# Designing a minibinder for an RNI-like protein

The target is an RNI-like protein from Conidiobolus coronatus, and the sequence used here may cover just one of its domains.

Target sequence: MLKNLACGMPNLQEVKIDQIEYLDASKLVAFLKANPQIRKLKTVGLEYFNEEVFKTILSSKCIVDWNIINYSDEEIEASNLPSNYSIKYLEINYDVPAPLTLKIINSCKNLKTLNLKKYMNKEHLHWSKIERRVNILK

The site lies near its N-terminus. It comprises a strand from Glu14 to Asp18, the loops on either side, and Phe31 on a helix. The binder is a 73-residue minibinder whose third strand pairs with that target strand.

Starting binder: MSEEEKVKKRIVEAATKIWKRELEKEGKRLEGASQTSDDIFFFIIRDVKTGTLEALIMSVSRFLEIVAEKMKQ

Predicted complex (target, then binder):
């Protein structure tokens, strides 16, 4: 059953990861690398992602849409994030830490639309450090 | 297998049946379900109209919350 995580599923287009409190991050990385064709990603609960998960997501050449939901106030560190050229629609919701939000936004070099309507840390976001023009939904 | 594990397995099986019916109402089919070593489910869902696949990776507790919410409706 989980043996299939090492084998890609060519018709897999969308992945939703919801509150994976105990998932081994290396298995998530292997799954994402086995399925480079994924176009839509939804992630709920970032406090259990490590830097390698973030780097794997942002290294994708096919993810177009990333919906990020986080309810934890824990600090989440991610440095040296790669440039991403595939993500065009980014949604950031609730309690994503503002420094991480800025890093993710600036990693997405072809971003067209940034949806922050449900984002709770807008007042902490360094708006002047957003490196490009995007259509921002507030 | 302990008695606690048997009860948990039966609860998960019942919840999965309910969820399969809800997915069918949305034009979707549960193509596969597996569990990691502890509390993580991996579901593969097919959109019947388009044939595309969706993967859901979630905790057992989150899965049971979703099904319980559906039962209230």
């Amino acid at each position: 059953m989980l043996k299939n995580l090492a084998c890609g599923m060519p018709n897999l287009q969308e992945v939703k990861i919801d509150q994976i409190e105990y998932l081994d991050a290396s298995k998530l990385v292997a799954f994402l690398k086995a399925n480079p064709q994924i176009r839509k990603l939804k992630t709920v609960g970032l406090e259990y992602f490590n830097e390698e998960v973030f780097k794997t997501i942002l290294s994708s050449k096919c993810i177009v849409d990333w919906n990020i939901i986080n309810y934890s106030d824990e600090e989440i560190e991610a440095s040296n994030l790669p440039s991403n050229y595939s993500i065009k629609y980014l949604e950031i919701n609730y309690d994503v830490p503002a420094p991480l939000t800025l890093k993710i936004i600036n990693s997405c070099k072809n971003l067209k639309t940034l949806n922050l309507k449900k984002y709770m840390n807008k007042e902490h976001l360094h708006w002047s450090k957003i490196e490009r023009r995007v259509n921002i939904l507030k | 297998m302990s008695e606690e594990e048997k009860v948990k397995k039966r609860i998960v099986e019942a919840a999965t049946k309910i969820w399969k019916r809800e997915l069918e109402k949305e034009g979707k089919r549960l193509e596969g379900a597996s569990q990691t070593s502890d509390d993580i489910f991996f579901f593969i869902i097919r959109d019947v109209k388009t044939g595309t696949l969706e993967a859901l990776i979630m905790s057992v507790s989150r899965f049971l919350e979703i099904v319980a919410e559906k039962m209230k409706q």

All structures here are computed, as is every judgment that a mutation strengthens, weakens or maintains binding. Each step mutates the incumbent, the best design so far, and is compared with it.

## Step 1: Arg46His

Problem: Hypothetically, would Arg46His make this binder worse at binding the target or better?

Solution: Worse, by prediction. Arg46, on the binder's second strand, grazes target Asn11, while histidine makes no lasting contact. Binder Glu54 also stops packing against target Lys16. These small losses may explain the decline, and arginine stays.

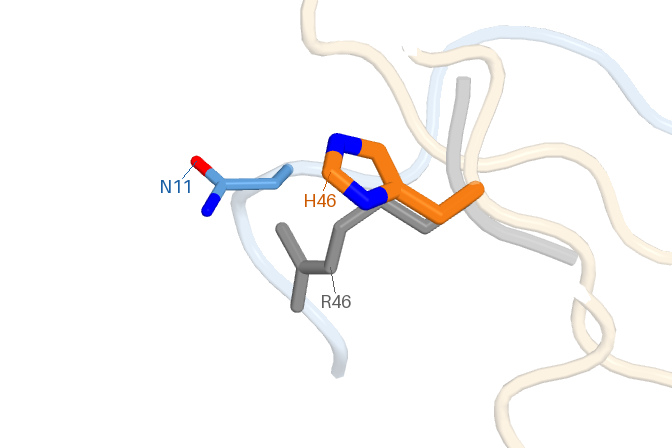
Arg46His near target Asn11, with the old side chain in gray, the new one in orange and target residues in blue. The close-ups each come from a single predicted structure, whose polar contacts are dashed; the text follows the consensus of the predictions, so the two can differ.

## Step 2: Ser59Pro

Problem: Is predicted binding to the target lower or higher after Ser59Pro?

Solution: Neither; essentially the same. Ser59, on the binder's third strand, lightly touches target Asp18 and Gln19. Proline's ring rests against Gln19 but brings no evident benefit, so the incumbent stands.

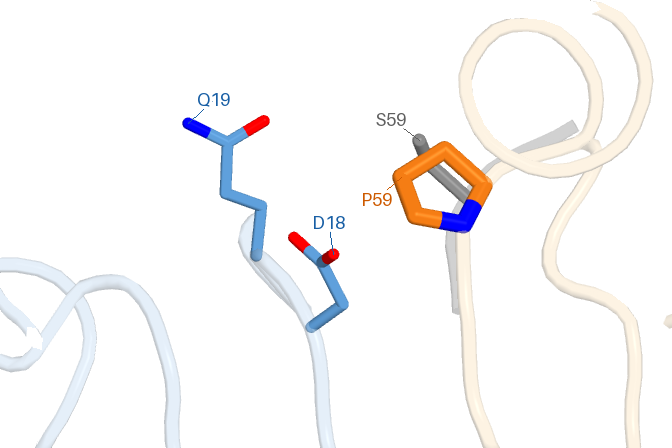
Ser59Pro beside target Asp18 and Gln19.

## Step 3: Leu53Ile

Problem: What happens to modelled binding when the binder carries Leu53Ile?

Solution: It probably deteriorates sharply. On the third strand, both residues form backbone hydrogen bonds with target Asn11 and Gln13 and pack against Asn11 and Leu12. Elsewhere, binder Asp38 gains contact with target Tyr22, and binder Glu54 loses its packing on target Lys16. These shifts hardly explain so large a drop. Isoleucine branches closer to the backbone, which may fit poorly here. Leucine stays.

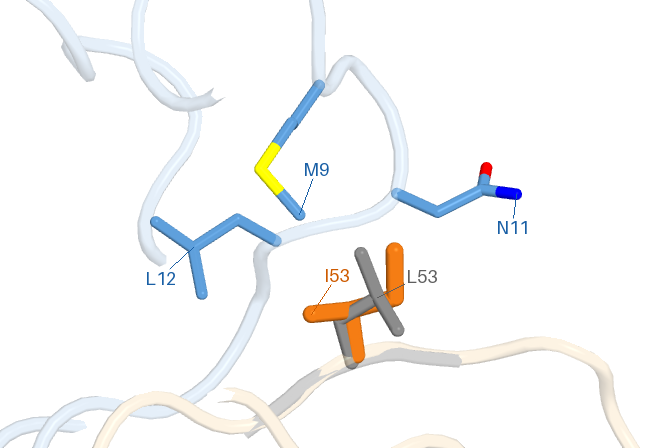
Leu53Ile with target Met9, Asn11 and Leu12.

## Step 4: Thr36Val

Problem: What is the computed verdict on Thr36Val: a help, a hindrance, or neither for binding?

Solution: A help. Thr36, on the binder's first strand, has no stable contact with the target, whereas valine brushes target Leu2 and Leu23. Replacing a hydroxyl with a methyl group plausibly suits these greasy neighbors, even though binder Phe42 loses contact with target Met9. The Val36 design becomes the incumbent.

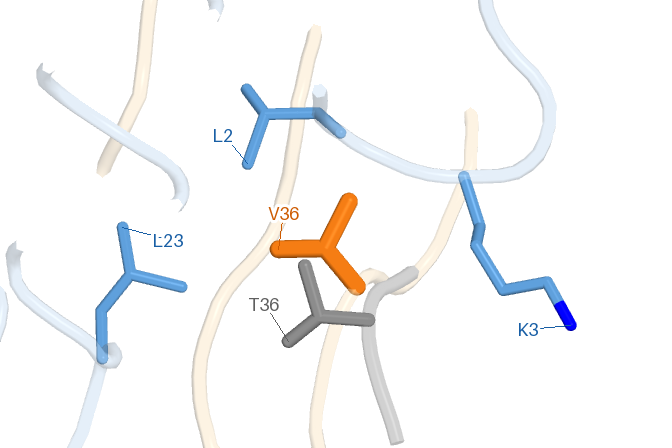
Thr36Val near target Leu2, Lys3 and Leu23.

## Step 5: Leu53Ile and Glu54Gln

Problem: Would Leu53Ile together with Glu54Gln make the binder better?

Solution: Probably not; it looks far worse in the prediction. Ile53 keeps leucine's contacts and adds a backbone hydrogen bond to target Glu14. Next door, Glu54 packs against target Glu14 and Lys16, close to the like charge of the former and salt-bridged to the latter. Neutral glutamine retains only the Glu14 packing. Binder Ser59 also loses a backbone bond to target Asp18, and binder Arg62 nears the like charge of Lys16. Since Leu53Ile has already fared badly alone, glutamine's share is unclear. Neither is kept.

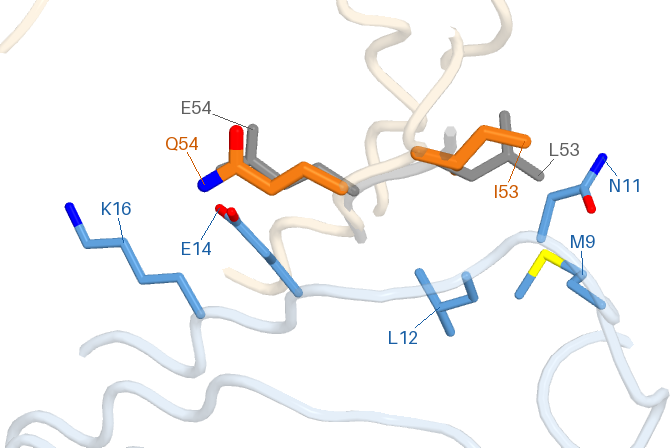
Leu53Ile and Glu54Gln with target Asn11, Leu12, Glu14 and Lys16.

## Step 6: Leu53Tyr and Glu54Tyr

Problem: Would Leu53Tyr with Glu54Tyr likely compromise the binder's hold on the target?

Solution: Yes, the predicted hold is much weaker. Tyr53 gives up the backbone bond to target Asn11 and the packing on Leu12, while Tyr54 touches Glu14 but loses Lys16. The backbone bond from binder Ser59 to target Asp18 goes too. Adjacent bulky rings may disturb the strand pairing, though this step cannot divide the blame. Both are discarded.

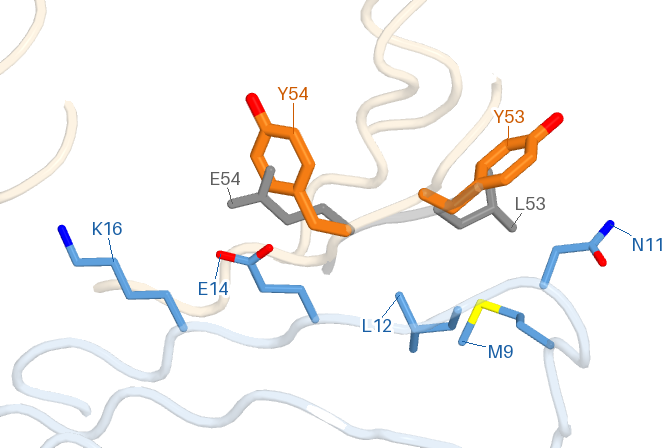
Leu53Tyr and Glu54Tyr with target Asn11, Leu12, Glu14 and Lys16.

## Step 7: Leu53Ile

Problem: Hypothetically, would Leu53Ile alone make the Val36 incumbent worse at binding or better?

Solution: Far worse, the model suggests. Isoleucine again preserves leucine's contacts and adds the backbone bond to target Glu14, while binder Phe42 regains target Met9. The contacts do not explain the result, but its recurrence suggests that side-chain shape matters here. The incumbent is unchanged.

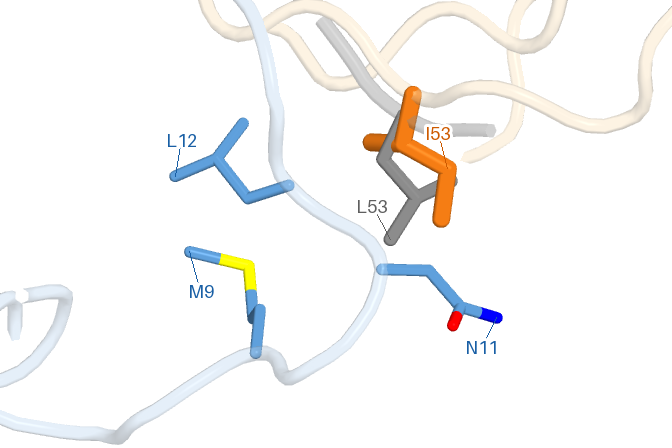
Leu53Ile beside target Met9, Asn11 and Leu12.

## Step 8: Leu53Tyr

Problem: Is computed binding lower or higher after Leu53Tyr alone?

Solution: Lower. This time tyrosine keeps leucine's packing on target Asn11 and Leu12 and forms backbone bonds with Asn11, Gln13 and Glu14. Binder Ile57 also picks up target Ile17. No lost contact accounts for the decline, though the ring may simply fit less comfortably. Leucine remains.

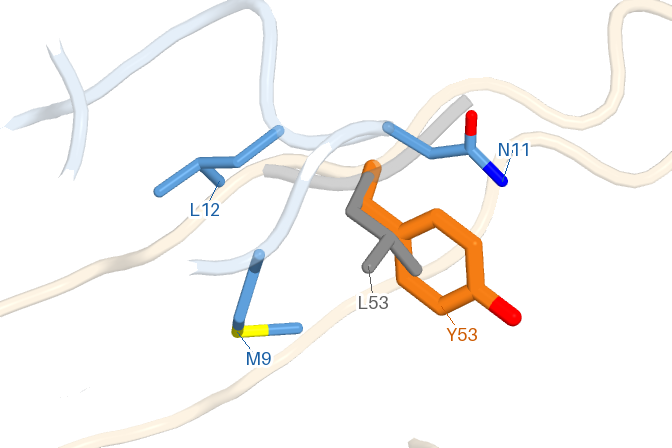
Leu53Tyr with target Met9, Asn11 and Leu12.

## Step 9: Glu54Asp

Problem: What happens to predicted binding when the binder carries Glu54Asp?

Solution: It probably deteriorates. Aspartate stays near the negative charge of target Glu14 but loses both the packing and the salt bridge with Lys16. Binder Arg62 also ends up close to that like-charged lysine. Aspartate is shorter than glutamate by a methylene group, so reach may be the problem. It is not adopted.

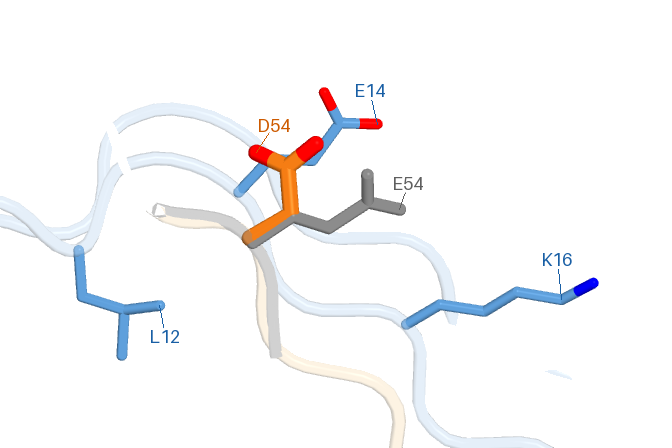
Glu54Asp with target Leu12, Glu14 and Lys16.

## Step 10: Arg62Tyr

Problem: Is Arg62Tyr expected to be a help, a hindrance, or neither for binding?

Solution: A hindrance. Arg62, on the binder's second helix, packs against target Asp18 and forms a salt bridge with it. Tyrosine touches Asp18 and Gln19 but has no positive charge to offer, and binder Ser59 loses its backbone bond to Asp18. The extra packing apparently cannot replace these polar interactions, so arginine stays.

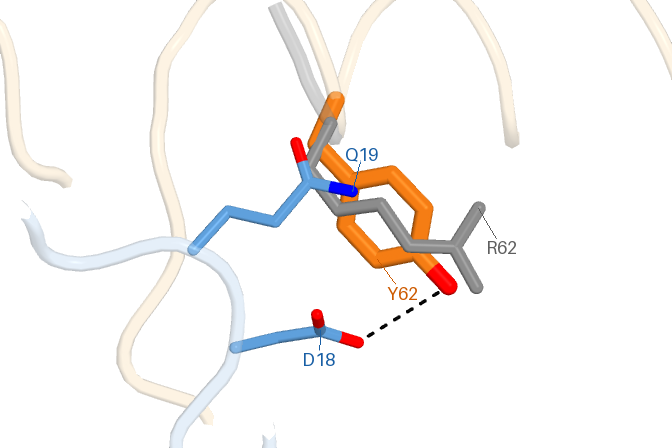
Arg62Tyr beside target Asp18 and Gln19.

## Step 11: Ala55Glu

Problem: Would Ala55Glu make the binder better?

Solution: Probably not; its computed binding looks far worse. Ala55, midway along the third strand, packs against target Leu12 and makes backbone bonds with Glu14 and Lys16. The glutamate variant cannot be placed reliably on the target, so its contacts are unknown. A larger, charged group is plausibly hard to bury in this mostly hydrophobic spot. Alanine is retained.

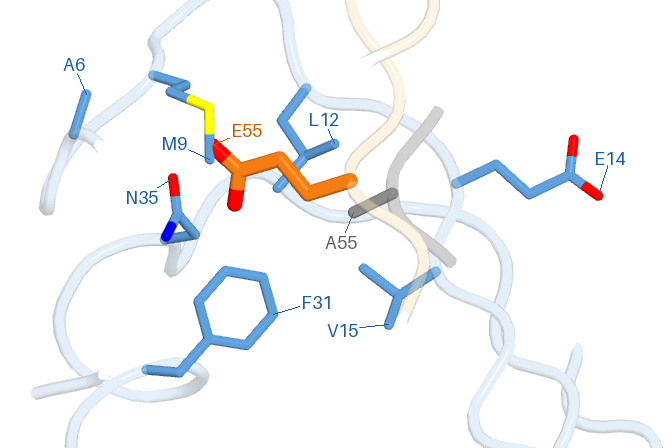
Ala55Glu, laid onto the incumbent's pose, among target Met9, Leu12, Val15 and Phe31.

## Step 12: Phe42Tyr

Problem: Would Phe42Tyr likely compromise the binder's hold on the target?

Solution: Unlikely; the modelled hold stays about the same. From the binder's second strand, Phe42 lies against target Leu2, Leu5 and Phe31. Tyrosine keeps Leu5 and Phe31 but loses Leu2. The added hydroxyl seems tolerated without being useful, and the incumbent stands.

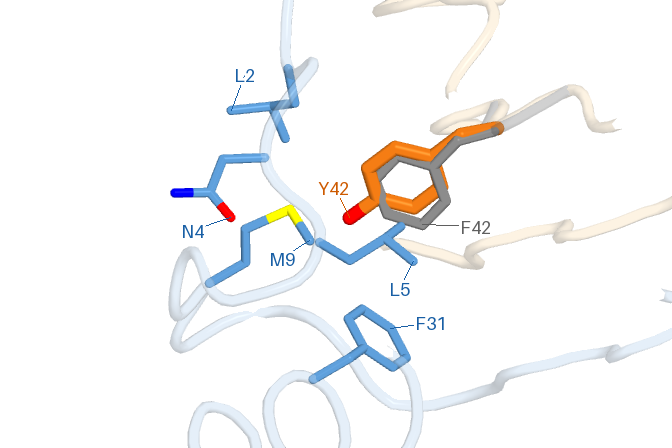
Phe42Tyr with target Leu2, Leu5 and Phe31.

## Step 13: Glu54Trp

Problem: Hypothetically, would Glu54Trp make this binder worse at binding or better?

Solution: Much worse, by prediction. Tryptophan packs on target Glu14 but loses glutamate's contact and salt bridge with Lys16. Neighboring binder Leu53 also loses its backbone bond to target Asn11. A large, rigid ring probably sits badly between these charged side chains and may unsettle the pairing. Glutamate stays.

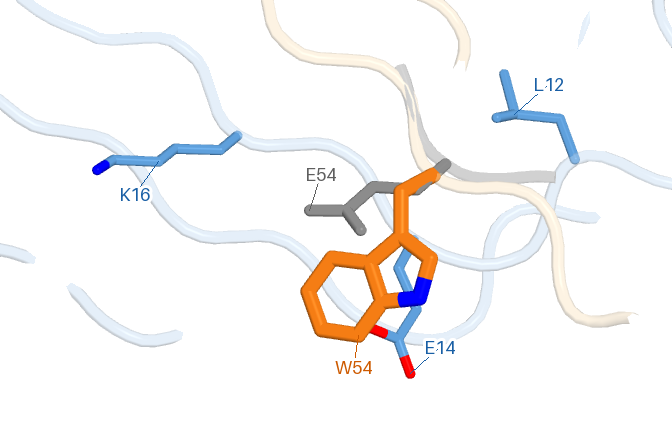
Glu54Trp with target Leu12, Glu14 and Lys16.

## Step 14: Ala55Leu

Problem: Is modelled binding lower or higher after Ala55Leu?

Solution: Far lower. Leucine keeps alanine's backbone bonds and reaches beyond target Leu12 to Val15 and Phe31. However, binder Phe42 and Ile57 both lose Phe31, and binder Ser59 loses its backbone bond to target Asp18. New contacts with target Ile17 and Tyr22 do not compensate. Leucine seems to crowd out its neighbors, and together with the glutamate result this suggests room for only a small side chain. Alanine remains.

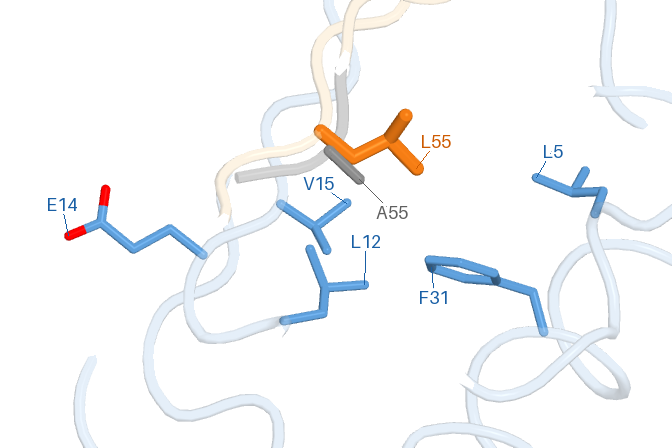
Ala55Leu among target Leu12, Val15 and Phe31.

## Step 15: Leu53Lys

Problem: What happens to computed binding when the binder carries Leu53Lys?

Solution: It probably deteriorates. Lysine keeps leucine's backbone bonds and packing on target Asn11 and Leu12, and adds a backbone bond to Glu14. Again the contacts leave the result unexplained. With isoleucine and tyrosine also doing worse, leucine's particular hydrophobic shape may be what suits this position, and it stays.

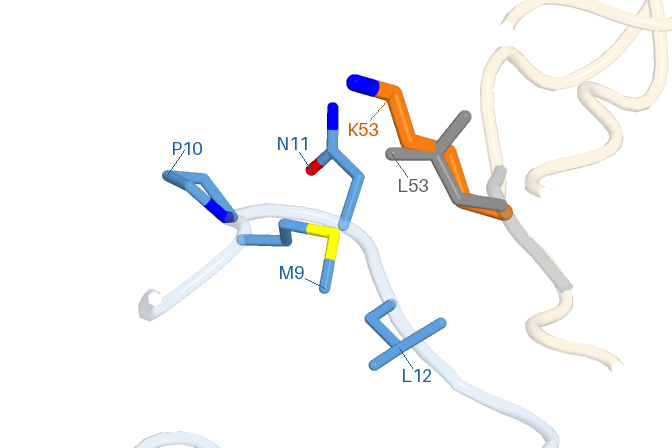
Leu53Lys with target Met9, Pro10, Asn11 and Leu12.

## Step 16: Ile57Arg

Problem: What is the predicted verdict on Ile57Arg: a help, a hindrance, or neither for binding?

Solution: A large hindrance. Ile57, on the third strand, makes backbone bonds with target Lys16 and Asp18 and nestles against Ile20 and Phe31. With arginine, no trustworthy bound arrangement emerges. A long, charged side chain is presumably ill suited to this hydrophobic patch, and isoleucine is kept.

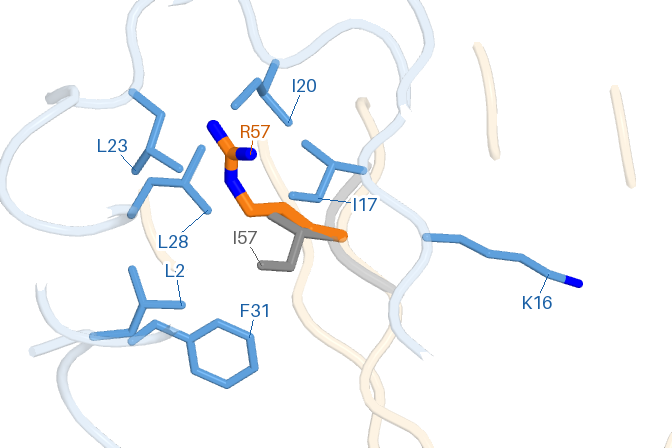
Ile57Arg, laid onto the incumbent's pose, near target Ile17, Ile20, Leu23 and Phe31.

## Step 17: Phe42Met and Leu56Asp

Problem: Would Phe42Met together with Leu56Asp make the binder better?

Solution: Probably, yes; predicted binding improves. Met42 keeps phenylalanine's contact with target Phe31 but gives up Leu2 and Leu5. On the third strand, Leu56 only skims target Lys16, whereas Asp56 packs against it. Binder Ser59 loses its backbone bond to target Asp18. A negative charge may suit the lysine, and flexible methionine may settle well against Phe31, but neither mutation is tested alone, so the credit is shared. Both enter the new incumbent.

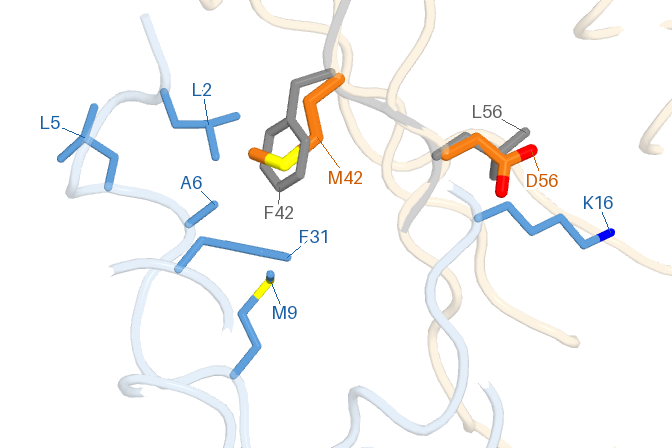
Phe42Met and Leu56Asp with target Leu2, Leu5, Lys16 and Phe31.

## Step 18: Glu54Arg

Problem: Would Glu54Arg likely compromise the binder's hold on the target?

Solution: Unlikely; the computed hold is about the same. Arginine packs on target Glu14 and removes the like-charge pairing there, but loses the contact and salt bridge with Lys16. These effects may cancel, or binder Asp56 may now make that bridge less important. A long, flexible, charged side chain of either sign seems acceptable in this design. With no gain, Glu54 stays.

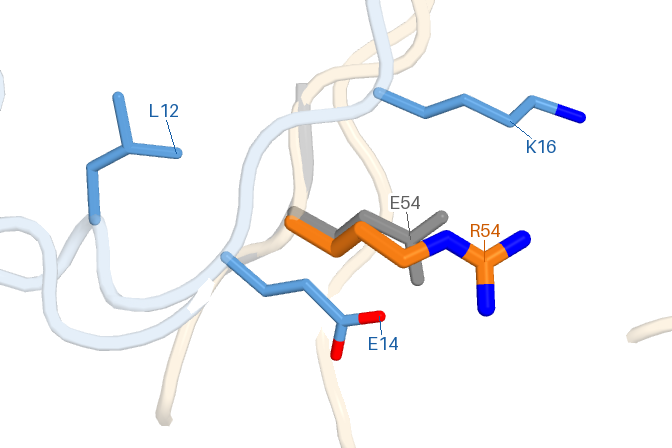
Glu54Arg with target Leu12, Glu14 and Lys16.

## Step 19: Asp38Asn

Problem: Hypothetically, would Asp38Asn make this binder worse at binding or better?

Solution: Neither, as predicted binding is essentially level. Position 38 lies in a binder loop, where neither residue touches the target consistently. Its charge seems to matter little, and the incumbent stands.

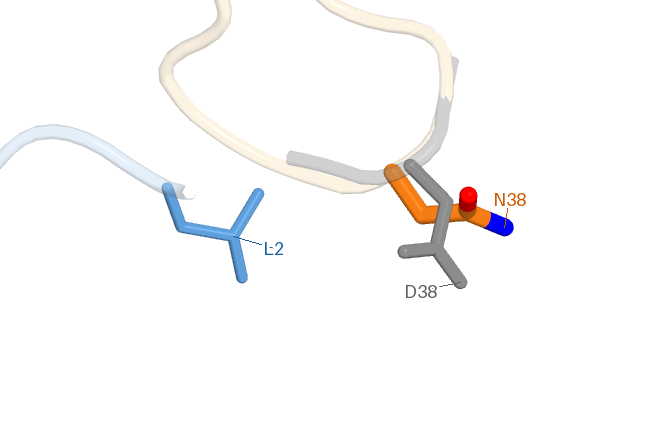
Asp38Asn near target Leu2.

## The resulting design

The best design overall is the incumbent from step 17, carrying Thr36Val, Phe42Met and Leu56Asp. It is predicted to bind better than the starting design, and its interface is modelled with confidence.

Final binder: MSEEEKVKKRIVEAATKIWKRELEKEGKRLEGASQVSDDIFMFIIRDVKTGTLEADIMSVSRFLEIVAEKMKQ

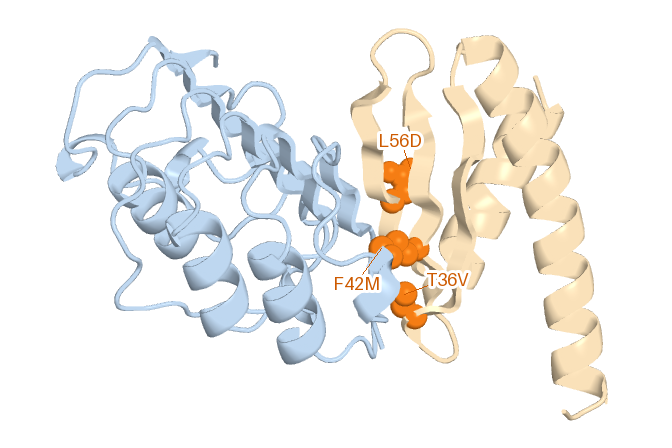
The whole final complex, with the target in pale blue, the binder in pale orange and the side chains that differ from the start as orange spheres.

## What this target wants

The predictions favor a binder strand whose positions 53, 55 and 57 make backbone hydrogen bonds along the target from Asn11 to Asp18. They prefer leucine at 53, small alanine at 55 against target Leu12, and hydrophobic isoleucine at 57 against target Phe31. Binder Val36, Ile40, Met42 and Ile44 extend the nonpolar contact over target Leu2, Ile20, Leu23, Phe31 and Met9.

Around the target's charged residues, the models favor a long, charged side chain at binder position 54, Arg62 opposite target Asp18, and Asp56 beside target Lys16, although Asp56 is supported only in combination with Met42. The changes tried at binder positions 38 and 59 make little difference.

The predictions argue against bulk at 55, charge at 55 or 57, and replacing Leu53, especially with isoleucine. They also disfavor aspartate or tryptophan at 54, histidine at 46 and tyrosine at 62.